# Tuning an antibody Fv against a single-stranded DNA-binding protein

The target was a single-stranded DNA-binding protein from Actinomycetes, or possibly one domain of it. The binding site lay mostly on strands and loops, included the C-terminus, and mixed charged groups with hydrophobic side chains.

Target sequence: MYGKLTERQWKLIAKNPDSYTGRTYVVYGQVTQFDAATGTDAFRANVGGRNLTYEFEYDTNTLLQGDAGRLSDLVQDDEFQAKVTVLGSFSYDTQIGGETTVPLLRVDSIKVL

Starting Fv: VH: QVQLVQSGGGVVQPGRSLKLSCLASGYNFDKSVMNWVKQRPGRGLEWIGRIRISTGRLHYNQDFKDRFTISRDKSKNTLYLQMNSLRPEDTAVYYCARKLPGILADWGQGTLVTVSS VL: DIQMTQSPSTLSASVGDRVTITCKASENDDIQVSWYQQKPGKAPKLLIYGTDDLETGVPSRFSGSGSGTDFTLTISSLQPDDFATYYCGQIFNLPYTFGQGTKVEVK

Predicted starting complex, target first:
Amino acid sequence: MYGKLTERQWKLIAKNPDSYTGRTYVVYGQVTQFDAATGTDAFRANVGGRNLTYEFEYDTNTLLQGDAGRLSDLVQDDEFQAKVTVLGSFSYDTQIGGETTVPLLRVDSIKVL
Amino acid sequence: QVQLVQSGGGVVQPGRSLKLSCLASGYNFDKSVMNWVKQRPGRGLEWIGRIRISTGRLHYNQDFKDRFTISRDKSKNTLYLQMNSLRPEDTAVYYCARKLPGILADWGQGTLVTVSS
Amino acid sequence: DIQMTQSPSTLSASVGDRVTITCKASENDDIQVSWYQQKPGKAPKLLIYGTDDLETGVPSRFSGSGSGTDFTLTISSLQPDDFATYYCGQIFNLPYTFGQGTKVEVK
């Protein structure tokens, strides 16, 4: 069972994803990077808890992983709905020396919107 | 103000082809997702397909995929619908529409296509 | 594919009546519904997005509601300008689909 989110609930999860490890949700987003650098089984996206309309954009930088076959139809700029399992957080270094931490999600299913 | 101005319709014999145009202004056409919608006389709305203008990525209603082709010219801010092997049941008003998440927000005025011998 | 089924197909009403139009999705895929008004010779016009959010410039007598598979457009007090055909649509899952329409006409 994959729980629906309000945008507020998503912001709480995104603030501390490690506290939600193993929880399952429906999320929405737009792919920002899916190329050789991410590989065939992972992509970056801006993610939110609700499908947005008008001038609002998804704003939570998120790393998503999943079966490469399931992700094969996905390309940059696609908007999607995904059923995900929270894996925790993922940290990486920025070019100017800081560290960035983002939610890490496993894609259990995904569809282009 | 978003405007979608359509052209290219008319009366045509069965088996012929026709290309419809939709000229966009008032928004960033290059970053948009544009759609075509069919409405037969006295009938409801039927989605034909869409194109993401920036990449050219297409999705079609399977009922139209064989005979209808969506394309665009980014430099002219123009969306196209190529209709081939036209049949009497293709007689309809055809709308172009701009998608935003979950909606078709802005619609052209419609173009009448009549397929008759 | 998600089929959208509207009822009724035609509705006769008088100015001042409360009008209710329903739209049913063939499956519960957590969709949101949009509602469109169309007058003869004109393009459809967006009224409601996100199932229950009113588009800018649309009178407050229009409202939307619903969840899962069952969605409703309500006009609280019908006005002369509201005689038209109404469509629900799901512009959410590919392929996009619309209800068959509801014509609201003078009683």
């Amino acid at each position: 069972m994959y729980g629906k989110l309000t945008e507020r609930q998503w912001k709480l999860i995104a603030k501390n994803p490690d506290s939600y490890t193993g929880r399952t949700y429906v999320v929405y987003g737009q792919v920002t990077q899916f190329d050789a650098a991410t590989g065939t089984d992972a992509f970056r996206a801006n993610v939110g808890g609700r499908n947005l309309t008008y001038e609002f954009e998804y704003d939570t930088n998120t790393l998503l992983q999943g079966d490469a076959g399931r992700l094969s139809d996905l390309v940059q700029d696609d908007e999607f709905q995904a059923k995900v399992t929270v894996l925790g957080s993922f940290s990486y270094d920025t070019q100017i020396g800081g560290e960035t931490t983002v939610p890490l999600l496993r894609v259990d299913s995904i569809k282009v919107l | 103000q978003v405007q979608l101005v359509q052209s290219g319709g008319g009366v045509v014999q069965p088996g012929r082809s026709l290309k419809l145009s939709c000229l966009a202004s008032g928004y960033n056409f290059d970053k948009s997702v544009m759609n075509w919608v069919k409405q037969r006389p006295g009938r409801g709305l039927e989605w034909i397909g869409r194109i993401r203008i920036s990449t050219g990525r297409l999705h079609y209603n399977q009922d139209f995929k064989d005979r209808f082709t969506i394309s665009r010219d980014k430099s002219k801010n123009t969306l196209y619908l190529q209709m081939n092997s036209l049949r009497p049941e293709d007689t309809a008003v055809y709308y172009c529409a701009r998608k935003l998440p979950g909606i078709l927000a802005d619609w052209g005025q419609g173009t009448l296509v009549t397929v008759s011998s | 594919d998600i089929q959208m089924t509207q009822s009724p197909s035609t509705l006769s009403a008088s100015v001042g009546d409360r009008v209710t139009i329903t739209c049913k999705a063939s499956e519960n895929d957590d969709i949101q519904v949009s509602w469109y008004q169309q007058k003869p010779g004109k393009a459809p016009k967006l009224l409601i997005y996100g199932t229950d959010d009113l588009e800018t410039g649309v009178p407050s007598r229009f409202s939307g509601s619903g969840s899962g598979t069952d969605f409703t457009l309500t006009i609280s007090s019908l006005q002369p300008d509201d005689f038209a055909t109404y469509y629900c649509g799901q512009i959410f899952n590919l392929p996009y689909t619309f209800g068959q329409g509801t014509k609201v006409e003078v009683k």

All structures and binding outcomes described here were computed, and none was measured in an experiment. Binder residues are marked HC (heavy chain) or LC (light chain), while unmarked residues belong to the target. Numbering runs sequentially along each chain rather than following an antibody scheme.

In the starting model, CDR-H2 faced the acidic stretch from Asp73 to Asp78, and HC Lys99 formed a salt bridge with Glu79. CDR-H3, LC Tyr49 and LC Glu55 gathered around the loop from Leu52 to Tyr54, while CDR-L1 and CDR-L3 reached the C-terminal residues. This design was the first lead, and each candidate was made from, and compared with, the current lead.

## 1. LC Phe92Ile

LC Phe92Ile was flagged for a large drop in predicted affinity. In CDR-L3, the phenylalanine had packed against Tyr28, Asn51 and Leu113, whereas the mutant could not be placed reliably on the target. Isoleucine is also hydrophobic, but it is shorter and branches near the backbone, so it probably could not span the surface covered by the flat ring.

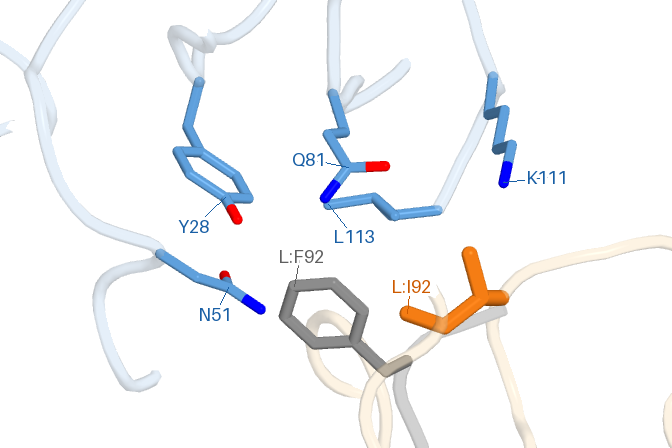
LC Phe92Ile near Tyr28, Asn51 and Leu113, with the old side chain in gray, the new one in orange and target residues in blue. These views use one predicted model apiece and draw its polar contacts as dashes; a bond that most other predictions lack is treated as absent in the text.

## 2. HC Pro101Leu/Gly102His

The modelled consequence of HC Pro101Leu/Gly102His was a loss in complex formation. Within CDR-H3, the proline had rested on Leu52 and Glu79, but the leucine lay against Thr53 and Tyr58 instead. The glycine had only grazed Asn51, and the histidine reached Leu113. The added bulk may have displaced the loop, although the two mutations could not be judged separately.

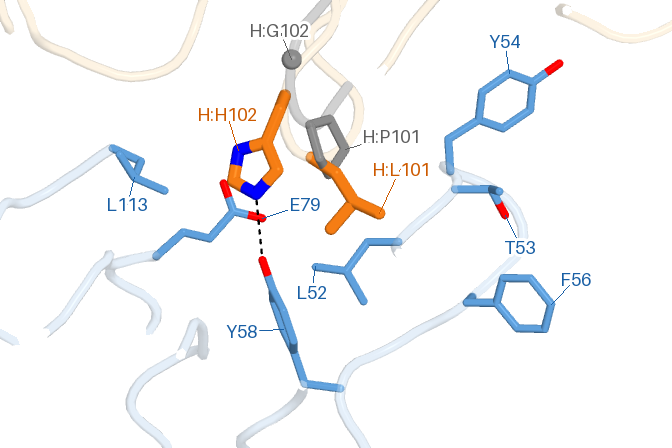
HC Pro101Leu/Gly102His with Leu52, Thr53, Tyr58, Glu79 and Leu113.

## 3. HC Arg57Tyr/LC Tyr49Trp

The binder with HC Arg57Tyr/LC Tyr49Trp was predicted to fall far short of the current lead, and its position on the target was uncertain. The CDR-H2 arginine had hydrogen-bonded to the Asp73 backbone, packed against Val75 and formed a salt bridge with Asp78, a charge pairing that tyrosine cannot supply. In the framework, LC Tyr49 had lain against Thr53 and Tyr54, where the larger tryptophan may have fitted poorly. Either change could have been responsible.

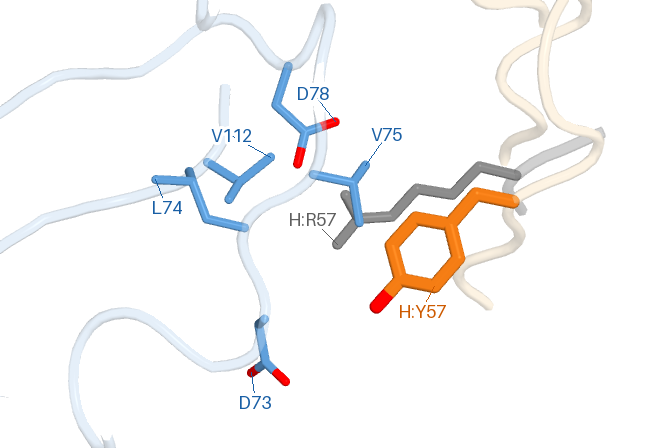
HC Arg57Tyr beside Asp73, Val75 and Asp78.

## 4. HC Pro101Asp

The computed effect of HC Pro101Asp on binding was strongly unfavorable. The proline's contacts with Leu52 and Glu79 gave way to a model with no dependable binding arrangement. A carboxylate here would sit between a hydrophobic side chain and another acid, so the cost of shedding water and the repulsion of like charges were both plausible causes.

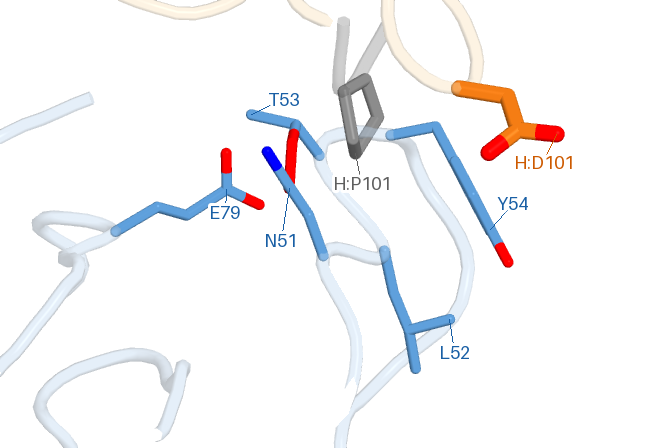
HC Pro101Asp with the Asn51 to Tyr54 loop and Glu79.

## 5. HC Ile103Asp

HC Ile103Asp greatly weakened predicted binding. This CDR-H3 isoleucine had packed against the ring of Tyr54, and with aspartate no convincing complex emerged. A small, charged side chain prefers water to an aromatic face, which suggested that the position needed a nonpolar surface.

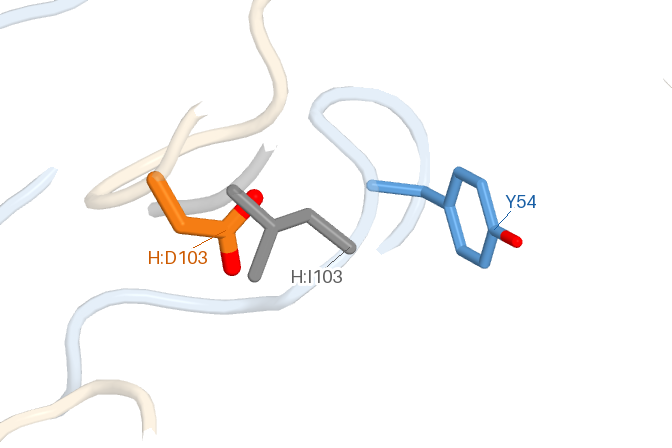
HC Ile103Asp next to Tyr54.

## 6. HC Arg57Ile/LC Tyr49Leu

For HC Arg57Ile/LC Tyr49Leu, the prediction was sharply reduced binding, with no trustworthy placement of the Fv. Isoleucine could not reproduce the arginine's hydrogen bond to Asp73 or its salt bridge with Asp78. Leucine, meanwhile, removed the aromatic ring that had met Thr53 and Tyr54. As in candidate 3, the pairing obscured how much each position mattered.

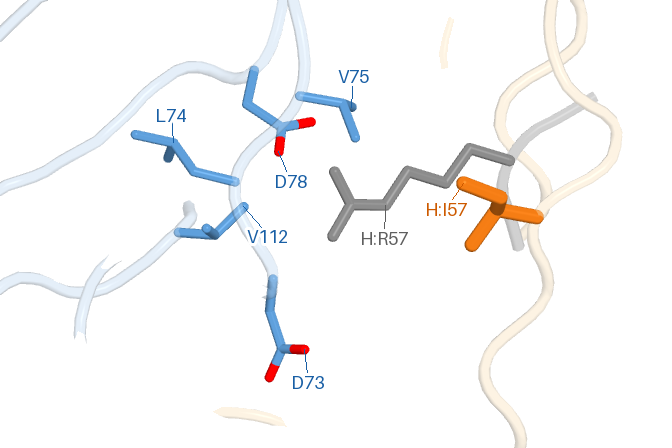
HC Arg57Ile among Asp73, Val75 and Asp78.

## 7. LC Gln32Leu/Asn93Glu

LC Gln32Leu/Asn93Glu registered a fall in predicted affinity. Both original residues had been marginal contacts, the CDR-L1 glutamine brushing Arg50 and Asn51 and the CDR-L3 asparagine brushing Lys111 and Leu113. A glutamate near Lys111 might have been expected to help, yet the candidate's binding arrangement remained uncertain. Such light contacts did not explain the loss.

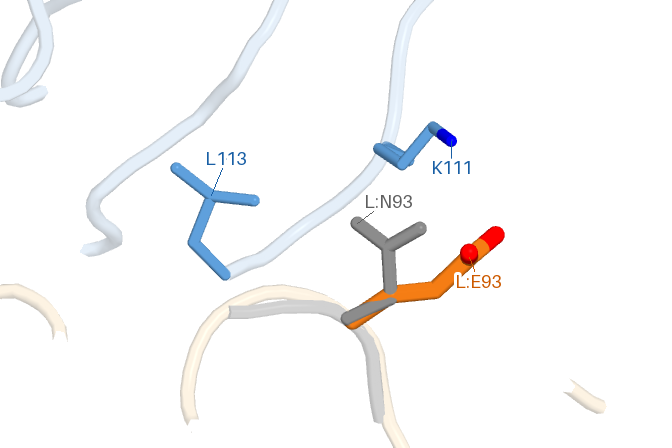
LC Asn93Glu near Lys111 and Leu113, with the variant superimposed on the earlier design's pose.

## 8. LC Tyr49Leu

On its own, LC Tyr49Leu brought a large loss in modelled complex formation. The tyrosine had packed against Thr53 and Tyr54, while the leucine variant found no reliable position. This mutation was therefore sufficient to account for candidate 6, leaving the role of HC Arg57 unresolved. Tyrosine's particular size and flat shape probably suited this framework position.

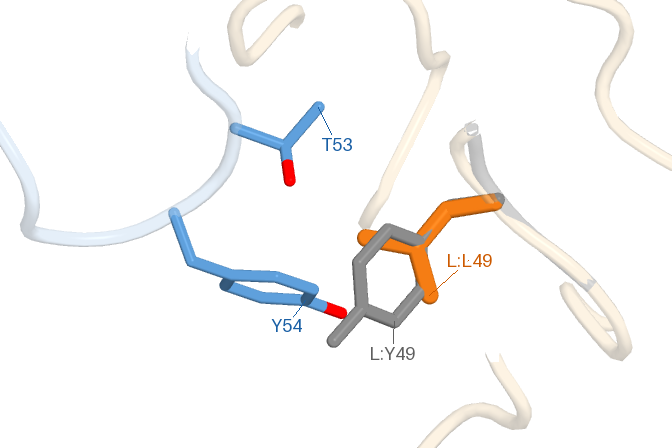
LC Tyr49Leu beside Thr53 and Tyr54, overlaid on the pose of the earlier design.

## 9. LC Leu94Gly

The binder with LC Leu94Gly underperformed the current lead by a wide margin in the prediction, and could not be docked with confidence. The leucine had made only slight contact with Val112, too little to explain so large an effect. Glycine removes the side chain and frees the backbone, so it may have loosened CDR-L3, which also carried LC Phe92.

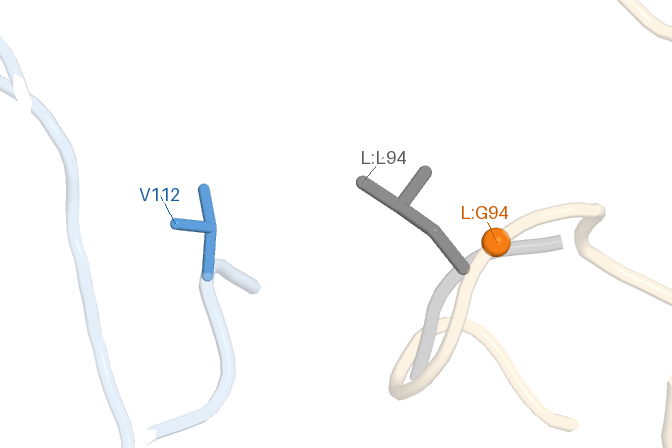
LC Leu94Gly next to Val112.

## 10. HC Ile103Thr

HC Ile103Thr had an unfavorable effect on predicted binding, though a less severe one than aspartate at the same position. The isoleucine had packed against Tyr54, and again the mutant complex was poorly defined. Threonine keeps the branched shape but is smaller and polar. The order of isoleucine, threonine and aspartate was consistent with a preference for hydrophobic contact with the ring.

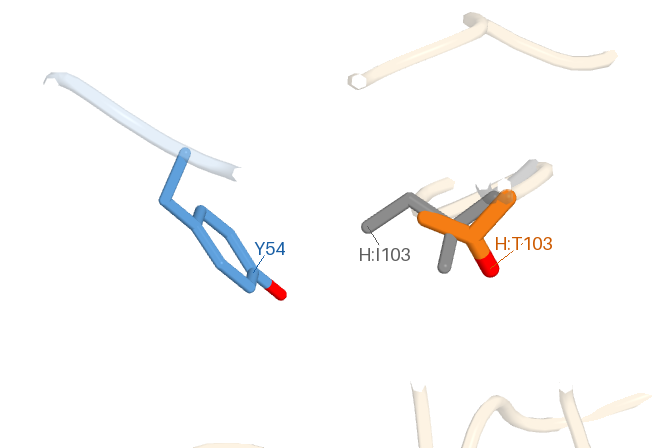
HC Ile103Thr beside Tyr54, with the variant placed on the earlier design's pose.

## 11. HC Arg52Ile/LC Tyr96Phe

HC Arg52Ile/LC Tyr96Phe weakened modelled binding severely and left the location of the Fv in doubt. The CDR-H2 arginine had packed against Asp77 and hydrogen-bonded to its backbone, whereas the CDR-L3 tyrosine had scarcely reached Leu113. Losing a long, positive hydrogen-bond donor beside an acidic stretch seemed the likelier cause, but the missing tyrosine hydroxyl could not be excluded.

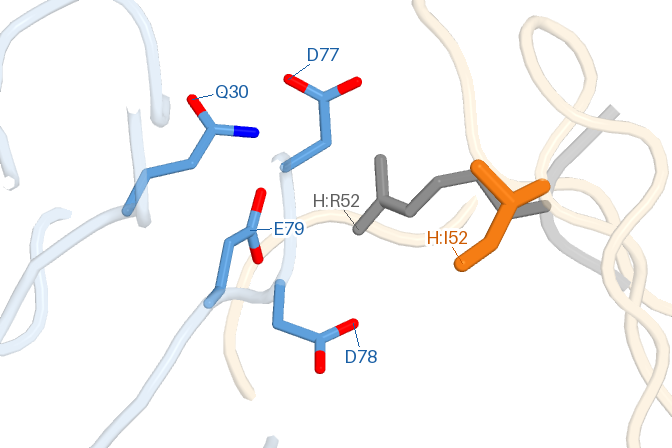
HC Arg52Ile with Gln30, Asp77, Asp78 and Glu79.

## 12. HC Leu100Ile/LC Leu94Phe

For HC Leu100Ile/LC Leu94Phe, the prediction was enhanced binding, and this candidate became the current lead. In CDR-H3, the leucine's packing against Tyr54 was exchanged for isoleucine packing against Thr53. The new phenylalanine, like the leucine before it, only skimmed Val112.

The clearer changes lay elsewhere. LC Asp30 gained a backbone hydrogen bond to Gln81 and a salt bridge with Lys83, and LC Asp53 paired with the target's Arg50. The Fv appeared to have settled differently, although this candidate could not show which mutation was responsible.

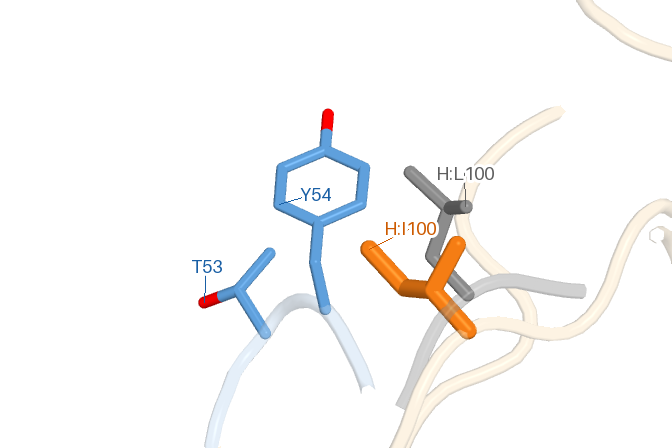
HC Leu100Ile against Thr53 and Tyr54.

## 13. LC Asp29Ser

LC Asp29Ser left predicted affinity essentially flat and was not carried forward. The CDR-L1 aspartate had engaged Lys111 through both a salt bridge and a backbone hydrogen bond, and serine kept only the latter. Elsewhere, the backbone of HC Pro101 gained a hydrogen bond to Asn51. Either this offset the loss or the salt bridge had contributed little, as is common for ion pairs exposed to water.

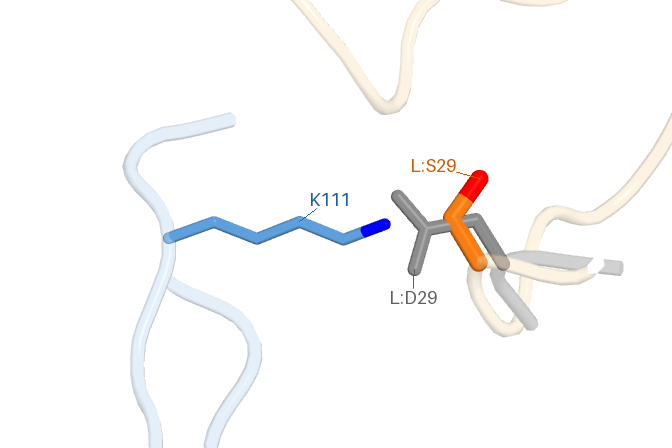
LC Asp29Ser beside Lys111.

## 14. HC Pro101Gly

The modelled consequence of HC Pro101Gly was a gain in complex formation, making this the current lead. The proline's packing against Leu52 and Glu79 was replaced by a backbone-to-backbone hydrogen bond with Thr53. The backbone of HC Gly102 also bonded to Asn51, and HC Arg52 gained a salt bridge with the target's Glu55.

Unlike proline, glycine has a backbone NH and can adopt a wide range of conformations. Leucine and aspartate also have that NH, so the advantage probably came from glycine's small size and flexibility, which could let CDR-H3 lie close along the target loop.

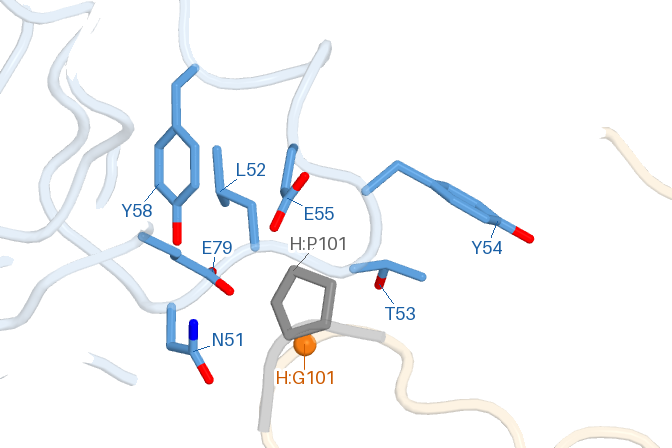
HC Pro101Gly with the segment from Asn51 to Glu55, Tyr58 and Glu79.

## 15. HC Gly102Ser/LC Phe94Tyr

The binder with HC Gly102Ser/LC Phe94Tyr was predicted to underperform the current lead, and both mutations were discarded. Serine still hydrogen-bonded to Asn51, now through its side chain. The phenylalanine had by this stage packed against Val112, but tyrosine made only glancing contact with Val112 and Leu113.

LC Tyr49 gained packing against Thr53, and LC Glu55 gained packing and a hydrogen bond with Tyr54. However, the bond between HC Gly101 and Thr53 disappeared, as did the salt bridges from HC Arg52 to Glu55 and from HC Arg57 to Asp73. Either added hydroxyl might have shifted the fit.

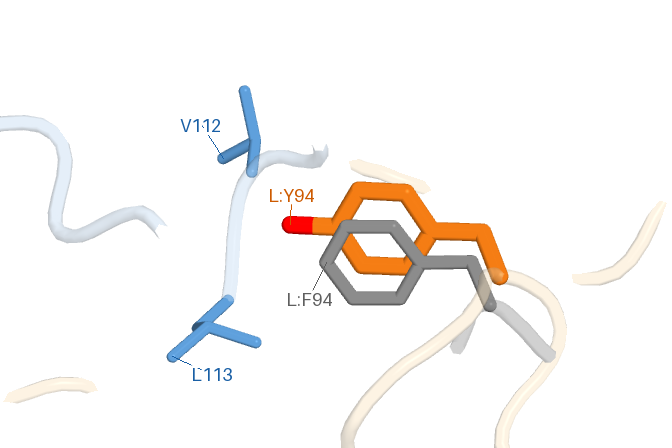
LC Phe94Tyr near Val112 and Leu113.

## 16. HC Ile100Leu

HC Ile100Leu, which restored the original residue, had a strongly favorable effect on predicted binding and was kept. Both side chains packed against Thr53 and Tyr54, so the contacts alone did not explain the difference. Leucine branches farther from the backbone and may have been easier to accommodate beside HC Gly101. The result also hinted that LC Leu94Phe had supplied the gain in candidate 12, although the loop had changed in the meantime.

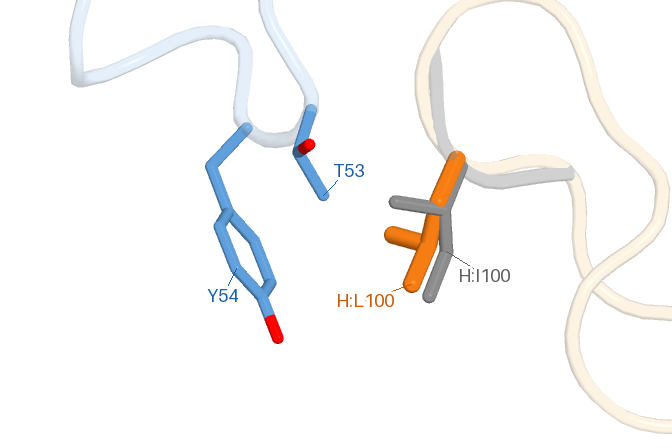
HC Ile100Leu alongside Thr53 and Tyr54.

## The final design and the target's preferences

Candidate 16 was the best design overall. It differed from the starting Fv only by HC Pro101Gly/LC Leu94Phe, yet it was predicted to bind far better, with a confidently modelled interface.

Final Fv: VH: QVQLVQSGGGVVQPGRSLKLSCLASGYNFDKSVMNWVKQRPGRGLEWIGRIRISTGRLHYNQDFKDRFTISRDKSKNTLYLQMNSLRPEDTAVYYCARKLGGILADWGQGTLVTVSS VL: DIQMTQSPSTLSASVGDRVTITCKASENDDIQVSWYQQKPGKAPKLLIYGTDDLETGVPSRFSGSGSGTDFTLTISSLQPDDFATYYCGQIFNFPYTFGQGTKVEVK

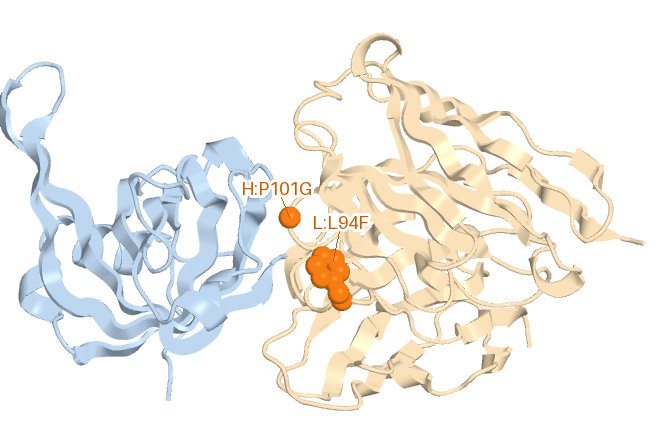
The whole final complex, with the target in pale blue, the binder in pale orange and side chains that differ from the start as orange spheres.

Along the loop from Asn51 to Tyr54, the predictions favored leucine at HC 100, followed by glycines at HC 101 and 102 that bonded through their backbones. Bulk or negative charge at HC 101 fared poorly, as did both candidates that replaced HC Gly102. Isoleucine at HC 103 and tyrosine at LC 49 were also preferred in the starting design, though neither was among the main final contacts.

Near the C-terminus, the predictions favored phenylalanine at LC 92, against Asn51 and Leu113, and at LC 94, against Val112. Isoleucine at the first position and glycine at the second were changes to avoid. Polar contacts surrounded these rings, with HC Arg50 bonding to the Leu113 backbone, LC Asn93 to Lys111, and LC Asp30 to Gln81 and Lys83. The charge at LC 29 appeared dispensable.

Facing the acidic residues, the favored design kept long, positive side chains: HC Arg52 for Glu55 and Asp77, HC Arg57 for Asp73 and Asp78, and HC Lys99 for Glu79. Every candidate that removed HC Arg52 or HC Arg57 was predicted to bind far worse, but each carried a second mutation, so the case for keeping those charges rested partly on their modelled contacts.